Mutating a minibinder against a GCN5 family acetyltransferase

The target was a GCN5 family acetyltransferase from Bacillota.

Target sequence: MLYRLATPQDIPVLIELRKRQLIDEGSTPDTIIDNELNTFFERNFRDNSLVQWIVEEQDEIIATAGVIFYAFPPSYTNASGIKGYITNVYTHTSYRGQGLASALLDKLVSEAKKRHVPVLLLEASTMGKPVYQKYGFTEMDTWMIYRLNLSF

Starting binder sequence: SLASITQDDKGNFYVEDAPYLTTQENARVLLRLLRRHREYKEYLAEVVTEGDKEFVVLYDKDGNELEKEEV

Predicted structure:
Amino acid sequence: MLYRLATPQDIPVLIELRKRQLIDEGSTPDTIIDNELNTFFERNFRDNSLVQWIVEEQDEIIATAGVIFYAFPPSYTNASGIKGYITNVYTHTSYRGQGLASALLDKLVSEAKKRHVPVLLLEASTMGKPVYQKYGFTEMDTWMIYRLNLSF
Amino acid sequence: SLASITQDDKGNFYVEDAPYLTTQENARVLLRLLRRHREYKEYLAEVVTEGDKEFVVLYDKDGNELEKEEV
């Protein structure tokens, strides 16, 4: 298998993988989001806020994981205020349980270390939670959610 | 500039710091070359243009050419 960084030339495939991930996690694909996904990838590649790793096998991208670096108010434990959010994590069903997600996480952690970012956050799916716990992620109990019922 | 590639003990390859090598077409060719030269642990590679054709060129860690293939 070949592990490499994604480039803007990979955006069409990354859009499709993101949509597959969302559907696999229980979303109903009743809205077209391709333009929004394209704008997201283009902007975040251009400003270096997104680092996306991919795994290739047999002329196919079979797994991917990314981190978005973003500004938050500075704190006594994070003076820059920069945090990483792990997102766009997908492994093809035929390749699950082979350590691909762990190997990809190693690359994202290495990038965070290079940038001196002291914290990586994510929202775990039911399937992904055991993988992240085994890797060394701990659950946070302090997050709260308020859902706004907005129209399309 | 030359890309660096490493092979782990499981036979997986990792491309370090080489954005121009990382198209799907170039990656397919690179992986085929790497699989033919598994005796090495470290490689260098580049994409070169000769006329209207692109080639992936694989080197050992010392810069000696191992193989070259059209994309």

All structures and binding effects described here were predicted by computation, not measured.

Design 1 made T22→E in a loop of the starting binder, and Q24→M and R28→Y in its first helix. The starting binder could not be placed reliably on the target, so the old residues had no assignable contacts. With these mutations, the binder was predicted to hold the target less firmly. Its placement remained uncertain, leaving the decline unexplained. The starting binder stayed as the template, the best design so far and the basis for further mutations.

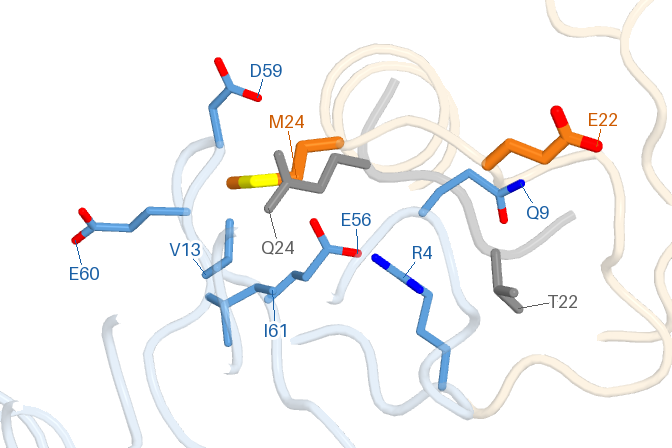
Q24→M and T22→E near target R4, Q9, E56, D59 and I61, with old side chains in gray, new ones in orange and target residues in blue. These views use one predicted model apiece and draw its polar contacts as dashes; the text goes by what most predictions agree on, which may be fewer bonds.

Design 2 made D17→E, lengthening an acidic loop residue whose contacts were likewise unknown. Binding was expected to stay about level with the template, and the mutation was not kept. E17 formed no lasting contact with the target.

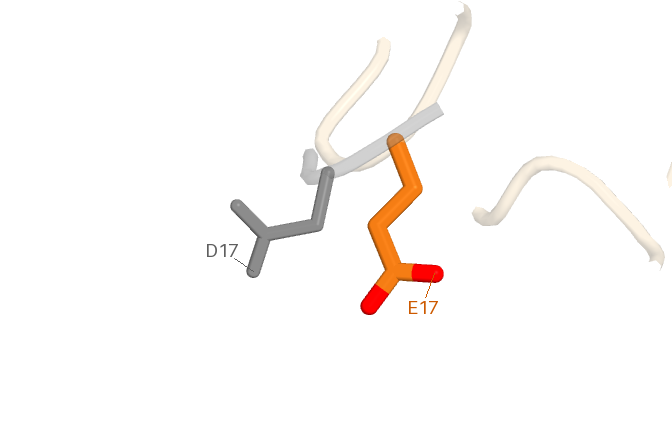
D17→E, with no target residue near enough to show.

Design 3 made L31→Y in the first helix, where the leucine had no defined partner. This yielded a far tighter predicted binder, which became the template. Y31 lay against target M1, L2 and E57 and hydrogen-bonded to E57 and the M1 backbone. Tyrosine probably suited this site because its ring could cover nonpolar surface while its hydroxyl reached polar groups, anchoring the helix.

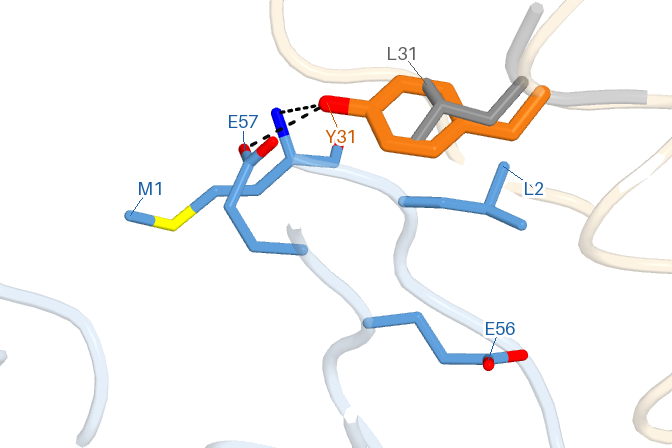
L31→Y beside target M1, L2, E56 and E57.

Design 4 made T22→D. The loop threonine had rested against target R4, bonded to it through its own backbone, and hydrogen-bonded to the backbone of target L5. The computed effect on binding was strongly unfavorable. D22 instead made a backbone hydrogen bond to target T7 and leaned on target Q9. A charged carboxylate may have sat less comfortably than a neutral threonine along this stretch of target backbone.

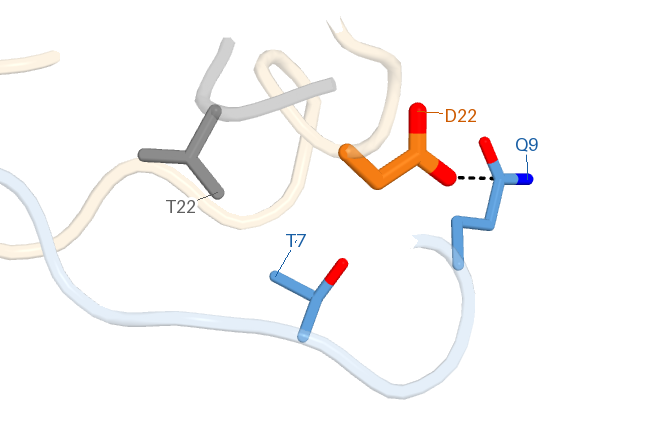
T22→D near target T7 and Q9, with the old binder overlaid on the new pose.

Design 5 combined A18→S, E25→K and Y31→L. Loop residue A18 had no regular partner, helix residue E25 grazed target Q9, and Y31 engaged target M1, L2 and E57. The modelled binder held the target much less firmly. S18 and K25 made no lasting contact, and L31 touched only target L2. Binder R35 gained a salt bridge to target E57, but binder Q24 lost its bond to target D10, and binder R28 its bonds to target E56 and D59. Removing the tyrosine was a likely cause, though this design did not isolate it.

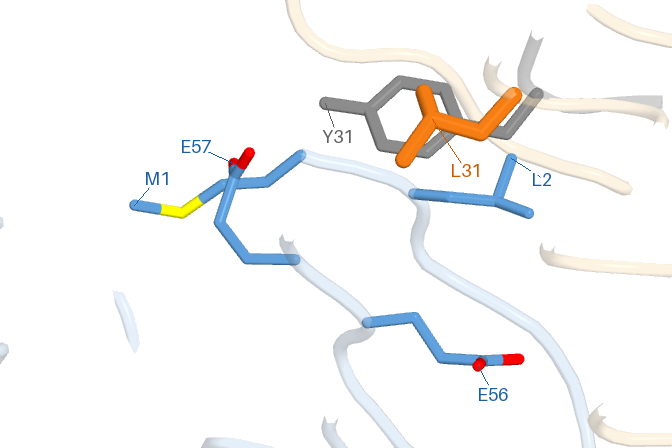
Y31→L beside target M1, L2, E56 and E57.

Design 6 made A27→L, at a helix alanine that sat against target R4. Binding was expected to fall sharply relative to the template. The binder could no longer be placed with confidence, so no contacts explained the drop. Leucine's branched, aliphatic shape may have fitted poorly beside the arginine.

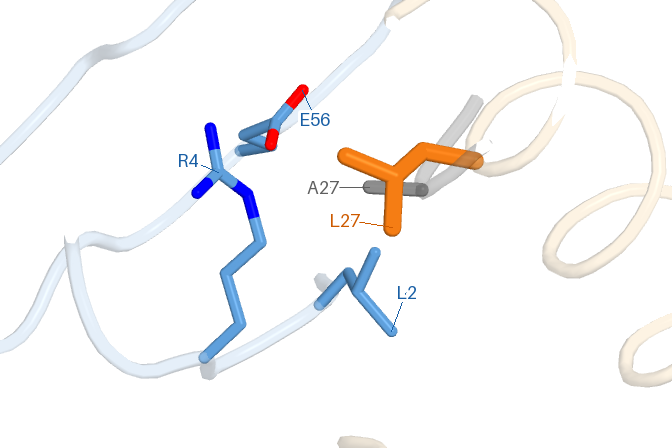
A27→L near target L2, R4 and E56.

Design 7 combined V15→Q, T22→Y and R28→N. V15, in the second strand, had contacted target L2 and paired its backbone with target Y3. T22 had held target R4 and L5, while R28 had formed a salt bridge with target E56 and a hydrogen bond to target D59. The mutations yielded a far looser predicted binder. Q15 kept only the backbone pairing, Y22 brushed target T7 and Q9, and N28 touched target D59 without either polar bond. Binder E16 and Q24 gained contacts with target W53 and I61, respectively, but Q24 lost its bond to target D10. Any of the mutations could have contributed.

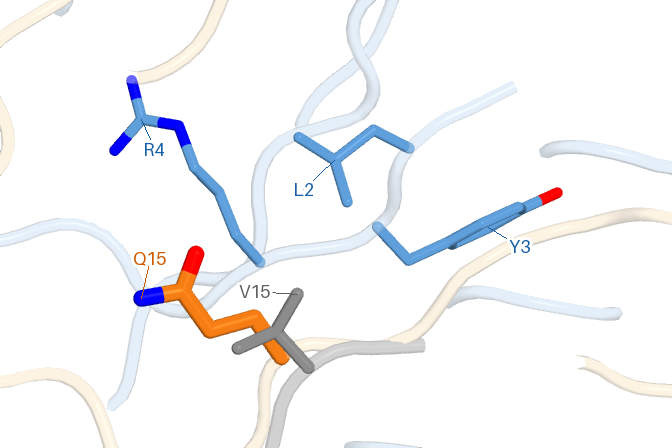
V15→Q alongside target L2, Y3 and R4.

Design 8 combined N12→F, T22→L and Y31→N. Strand residue N12 had bonded to the backbone of target M1 and touched target Y3, T22 had met target R4 and L5, and Y31 had met target M1, L2 and E57. The predicted effect was strongly unfavorable, and no reliable binding arrangement emerged. Removing hydrogen-bonding side chains and an aromatic anchor together plausibly left too little to position the binder.

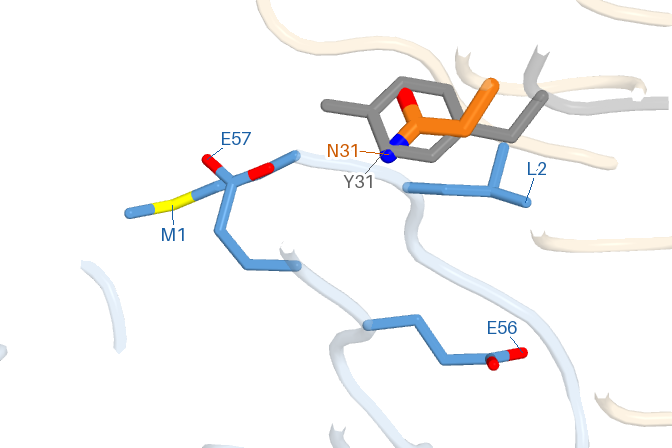
Y31→N beside target M1, L2, E56 and E57.

Design 9 made A27→Y, replacing the alanine next to target R4. With it, the binder was predicted to hold the target more firmly, and this design became the template. Y27 reached target L2 as well as R4. Binder E16 gained a salt bridge with target K114, and binder T22 traded its packing against target R4 for a backbone hydrogen bond to target T7. Binder R28 lost its bridge to target E56, and binder Y31 its packing against target E57. Since leucine had fared badly here, the benefit probably came from a flat ring spanning both target side chains rather than from bulk alone.

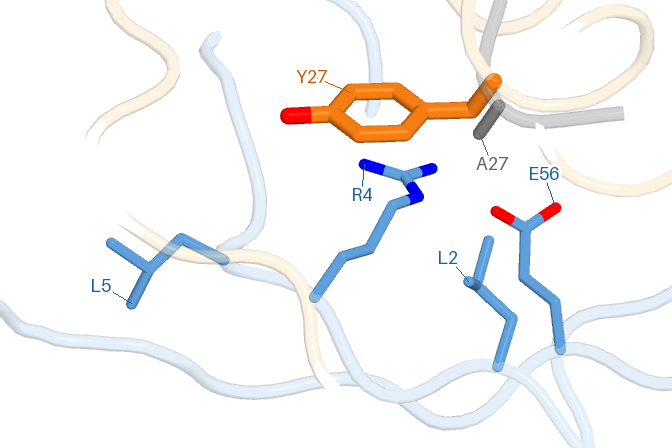
A27→Y near target L2, R4, L5 and E56.

Design 10 tried D17→E on the new template, where D17 had no persistent target contact. Binding was expected to decrease. E17 also stayed clear of the target, while binder V15 gained contact with target R4 and binder E16 lost its bridge to target K114. The longer side chain may have acted indirectly, by disturbing its neighbor.

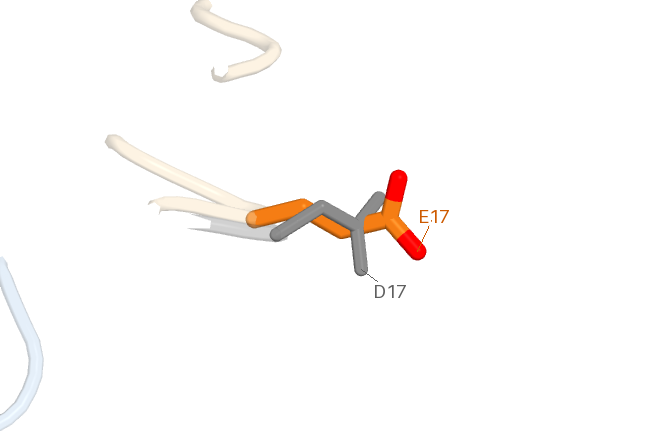
D17→E, with no target residue within drawing range.

Design 11 made V15→D, at the valine that lay against target L2 and paired with the backbone of target Y3. This yielded a much looser binder in the prediction. D15 kept the backbone bond but lost the leucine contact. Binder P19 and Y31 picked up contacts with target T7 and E57, while binder E16 and Q24 lost their bonds to target K114 and D10. Strand pairing apparently was not enough, and a charged group was probably a poor partner for the nonpolar leucine.

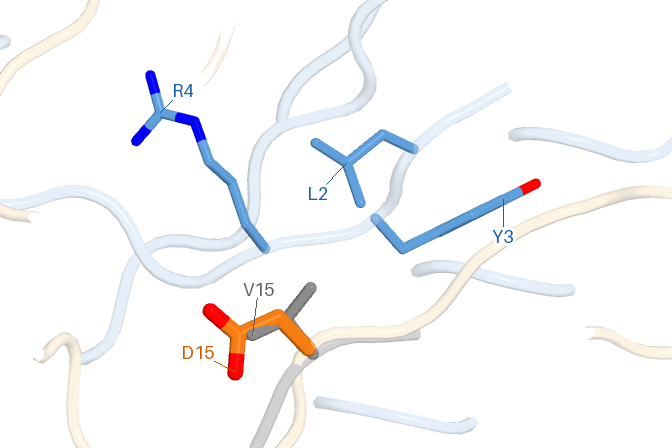
V15→D alongside target L2, Y3 and R4.

Design 12 made N12→R. The asparagine had hydrogen-bonded to the backbone of target M1 and rested on target Y3. The modelled effect on binding was unfavorable. R12 touched both residues, but its hydrogen bond went to the backbone of target Q98. The shorter amide may have been better sized to secure the beginning of the target chain.

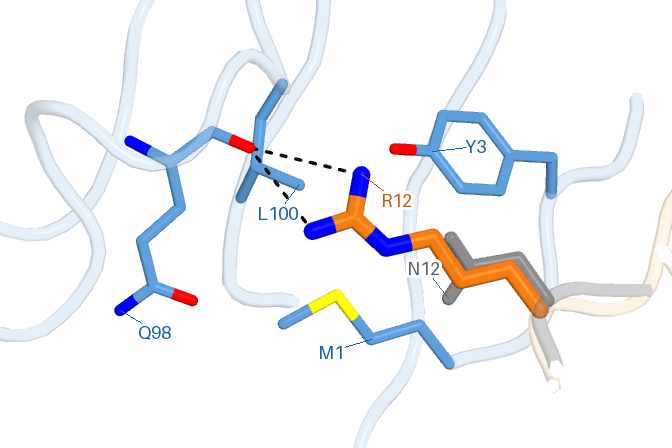
N12→R among target M1, Y3, Q98 and L100.

Design 13 combined T22→N, Y27→A and Y31→L. The T22 backbone had bonded to target T7, Y27 had covered target L2 and R4, and Y31 had engaged target M1, L2 and E57. The binder was predicted to hold the target far less firmly. N22 touched target T7 and Q9 without the hydrogen bond, A27 made only glancing contacts, and L31 retained just target L2. Binder R35 bridged to target E57, but the bonds to target K114 and D10 disappeared. Undoing both earlier tyrosine gains likely accounted for much of the loss.

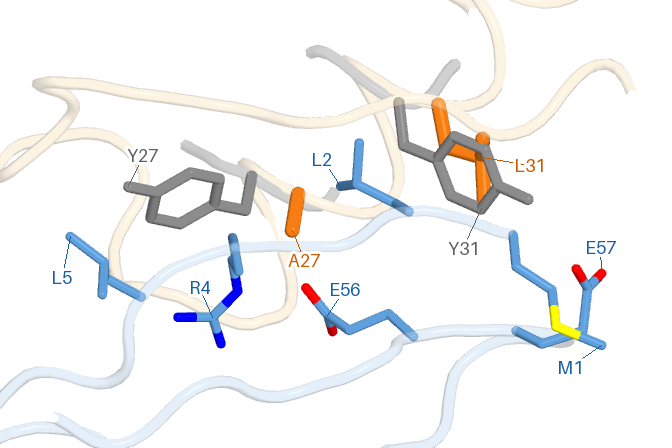
Y31→L and Y27→A near target M1, L2, R4, E56 and E57.

Design 14 combined Q7→M, Y14→F and Y20→N. Q7 in the first strand and Y20 in the loop had no lasting target contacts, while Y14 in the second strand lay against target Y3 and K107. Binding was expected to increase, and all three mutations entered the template. F14 kept the same partners, and M7 and N20 stayed off the interface. The hydroxyl at position 14 thus seemed dispensable, but the contacts did not explain the gain or single out a mutation.

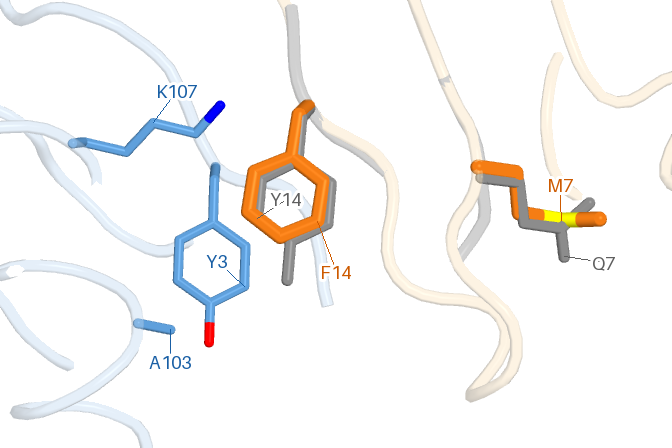
Y14→F and Q7→M, shown with target Y3, A103 and K107.

Design 15 made Y27→E, replacing the ring that covered target L2 and R4. The result was a far looser predicted binder with no dependable placement. Although glutamate can pair with arginine, this site seemed to depend more on a broad ring surface than on an opposite charge. Repulsion from nearby target E56 may also have contributed.

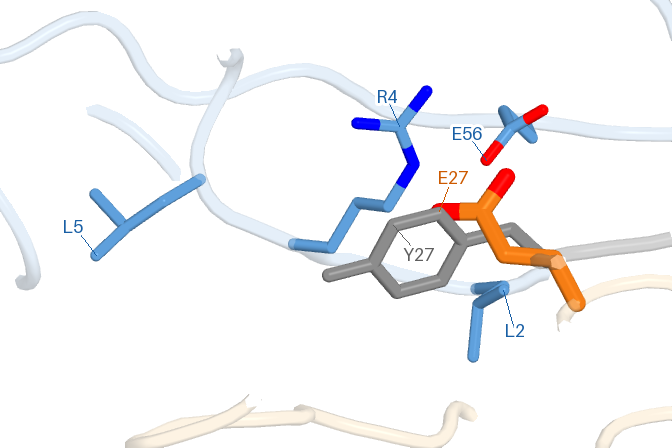
Y27→E near target L2, R4, L5 and E56.

Design 16 combined F14→E, L21→M and T23→S. F14 had contacted target Y3 and K107, while in the loop L21 had skimmed target T7 and T23 had rested on target Q9. The computed effect was unfavorable. E14 touched target Y3 and W53 and formed a salt bridge with target K107, but binder E16 lost its own contacts with W53 and K107. M21 and S23 only brushed the target, while binder V15 gained contact with target R4 and binder T22 bonded to target Q9. The new glutamate may simply have taken over its neighbor's partners at the cost of a ring, though the loop mutations could also have mattered.

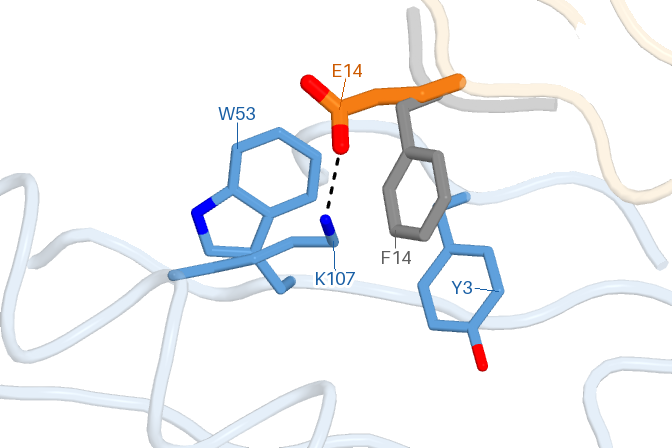
F14→E among target Y3, W53 and K107.

Design 17 made Y31→L alone, at the tyrosine that touched target M1, L2 and E57. With it, the modelled binder held the target far less firmly. L31 kept only target L2, losing the hydrogen bonds to target M1 and E57, and binder T23 slipped from target Q9. The salt bridge from binder R35 to target E57 reappeared but evidently could not compensate. This isolated reversal supported the tyrosine's role as an anchor.

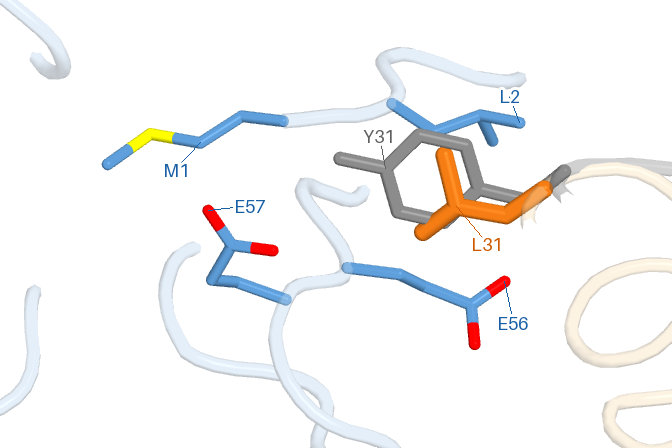
Y31→L beside target M1, L2, E56 and E57.

Design 18 combined M7→Q, Q24→R and E67→D. Strand residues M7 and E67 had no regular target partners, and Q24 lightly touched target R4, E56, D59 and I61. Binding was expected to stay about level, and the template was retained. Q7 and D67 remained out of contact. R24 formed a salt bridge with target E56, hydrogen-bonded to target Q9 and D59, and lay against target I61. It also came close to the positive charge of target R4, which may have cancelled the benefit.

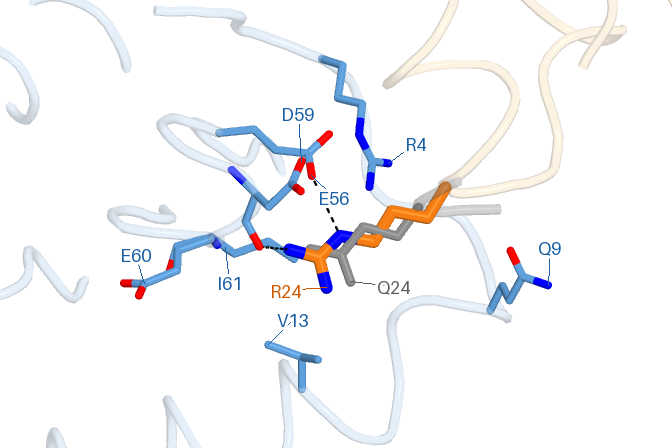
Q24→R among target R4, Q9, E56, D59 and I61.

Design 19 combined Y27→N, R28→H and L34→I in the first helix. Y27 had covered target L2 and R4, R28 had leaned on target D59, and L34 had grazed target L2. The mutations yielded a much looser predicted binder whose position on the target was uncertain. Loss of the ring at position 27 was a plausible cause, given Y27→E, but the other mutations could not be excluded.

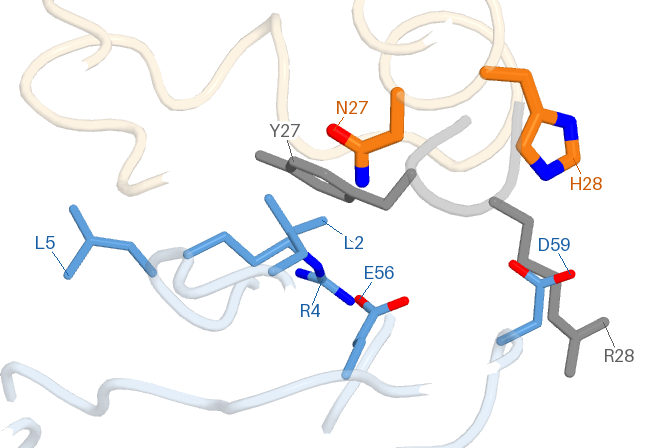
Y27→N and R28→H near target L2, R4, E56 and D59.

The best design overall was design 14, which carried Q7→M, Y14→F, Y20→N, A27→Y and L31→Y. It was predicted to bind far better than the starting binder, with a confidently modelled interface.

Final binder sequence: SLASITMDDKGNFFVEDAPNLTTQENYRVLYRLLRRHREYKEYLAEVVTEGDKEFVVLYDKDGNELEKEEV

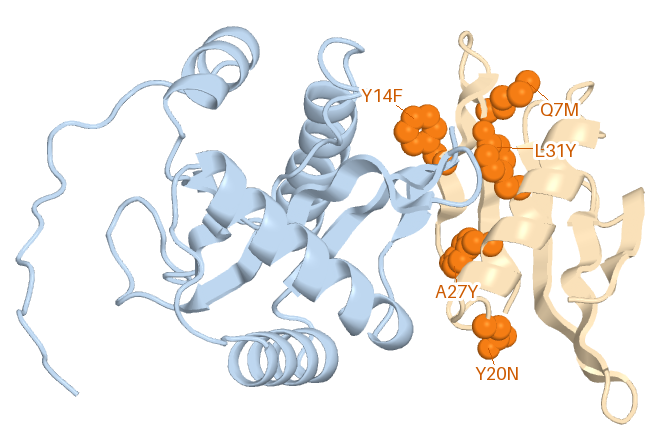
The whole final complex, with the target in pale blue, the binder in pale orange and side chains that differ from the start as orange spheres.

Taken together, the predictions favored a binder that gripped the target's first residues with a helix and a strand. On the helix, they favored tyrosine at position 31, to cover target M1 and L2 and hydrogen-bond to target M1 and E57, and tyrosine at 27, to span target L2 and R4. On the strand, binder F13 and V15 paired with the target backbone at M1 and Y3. The preferred side chains there were a short amide at 12, an aromatic ring at 14 against target Y3 and K107, and a nonpolar valine at 15 against target L2. Binder E16, never itself varied, supplied an acid for target K107 and K114, while binder T22, T23 and R28 added contacts with target T7, Q9 and D59.

The predictions argued against leucine in place of either tyrosine, acids at binder positions 15, 22 or 27, and arginine at 12. They also gave little reason to add salt bridges that displaced existing ones or brought like charges together.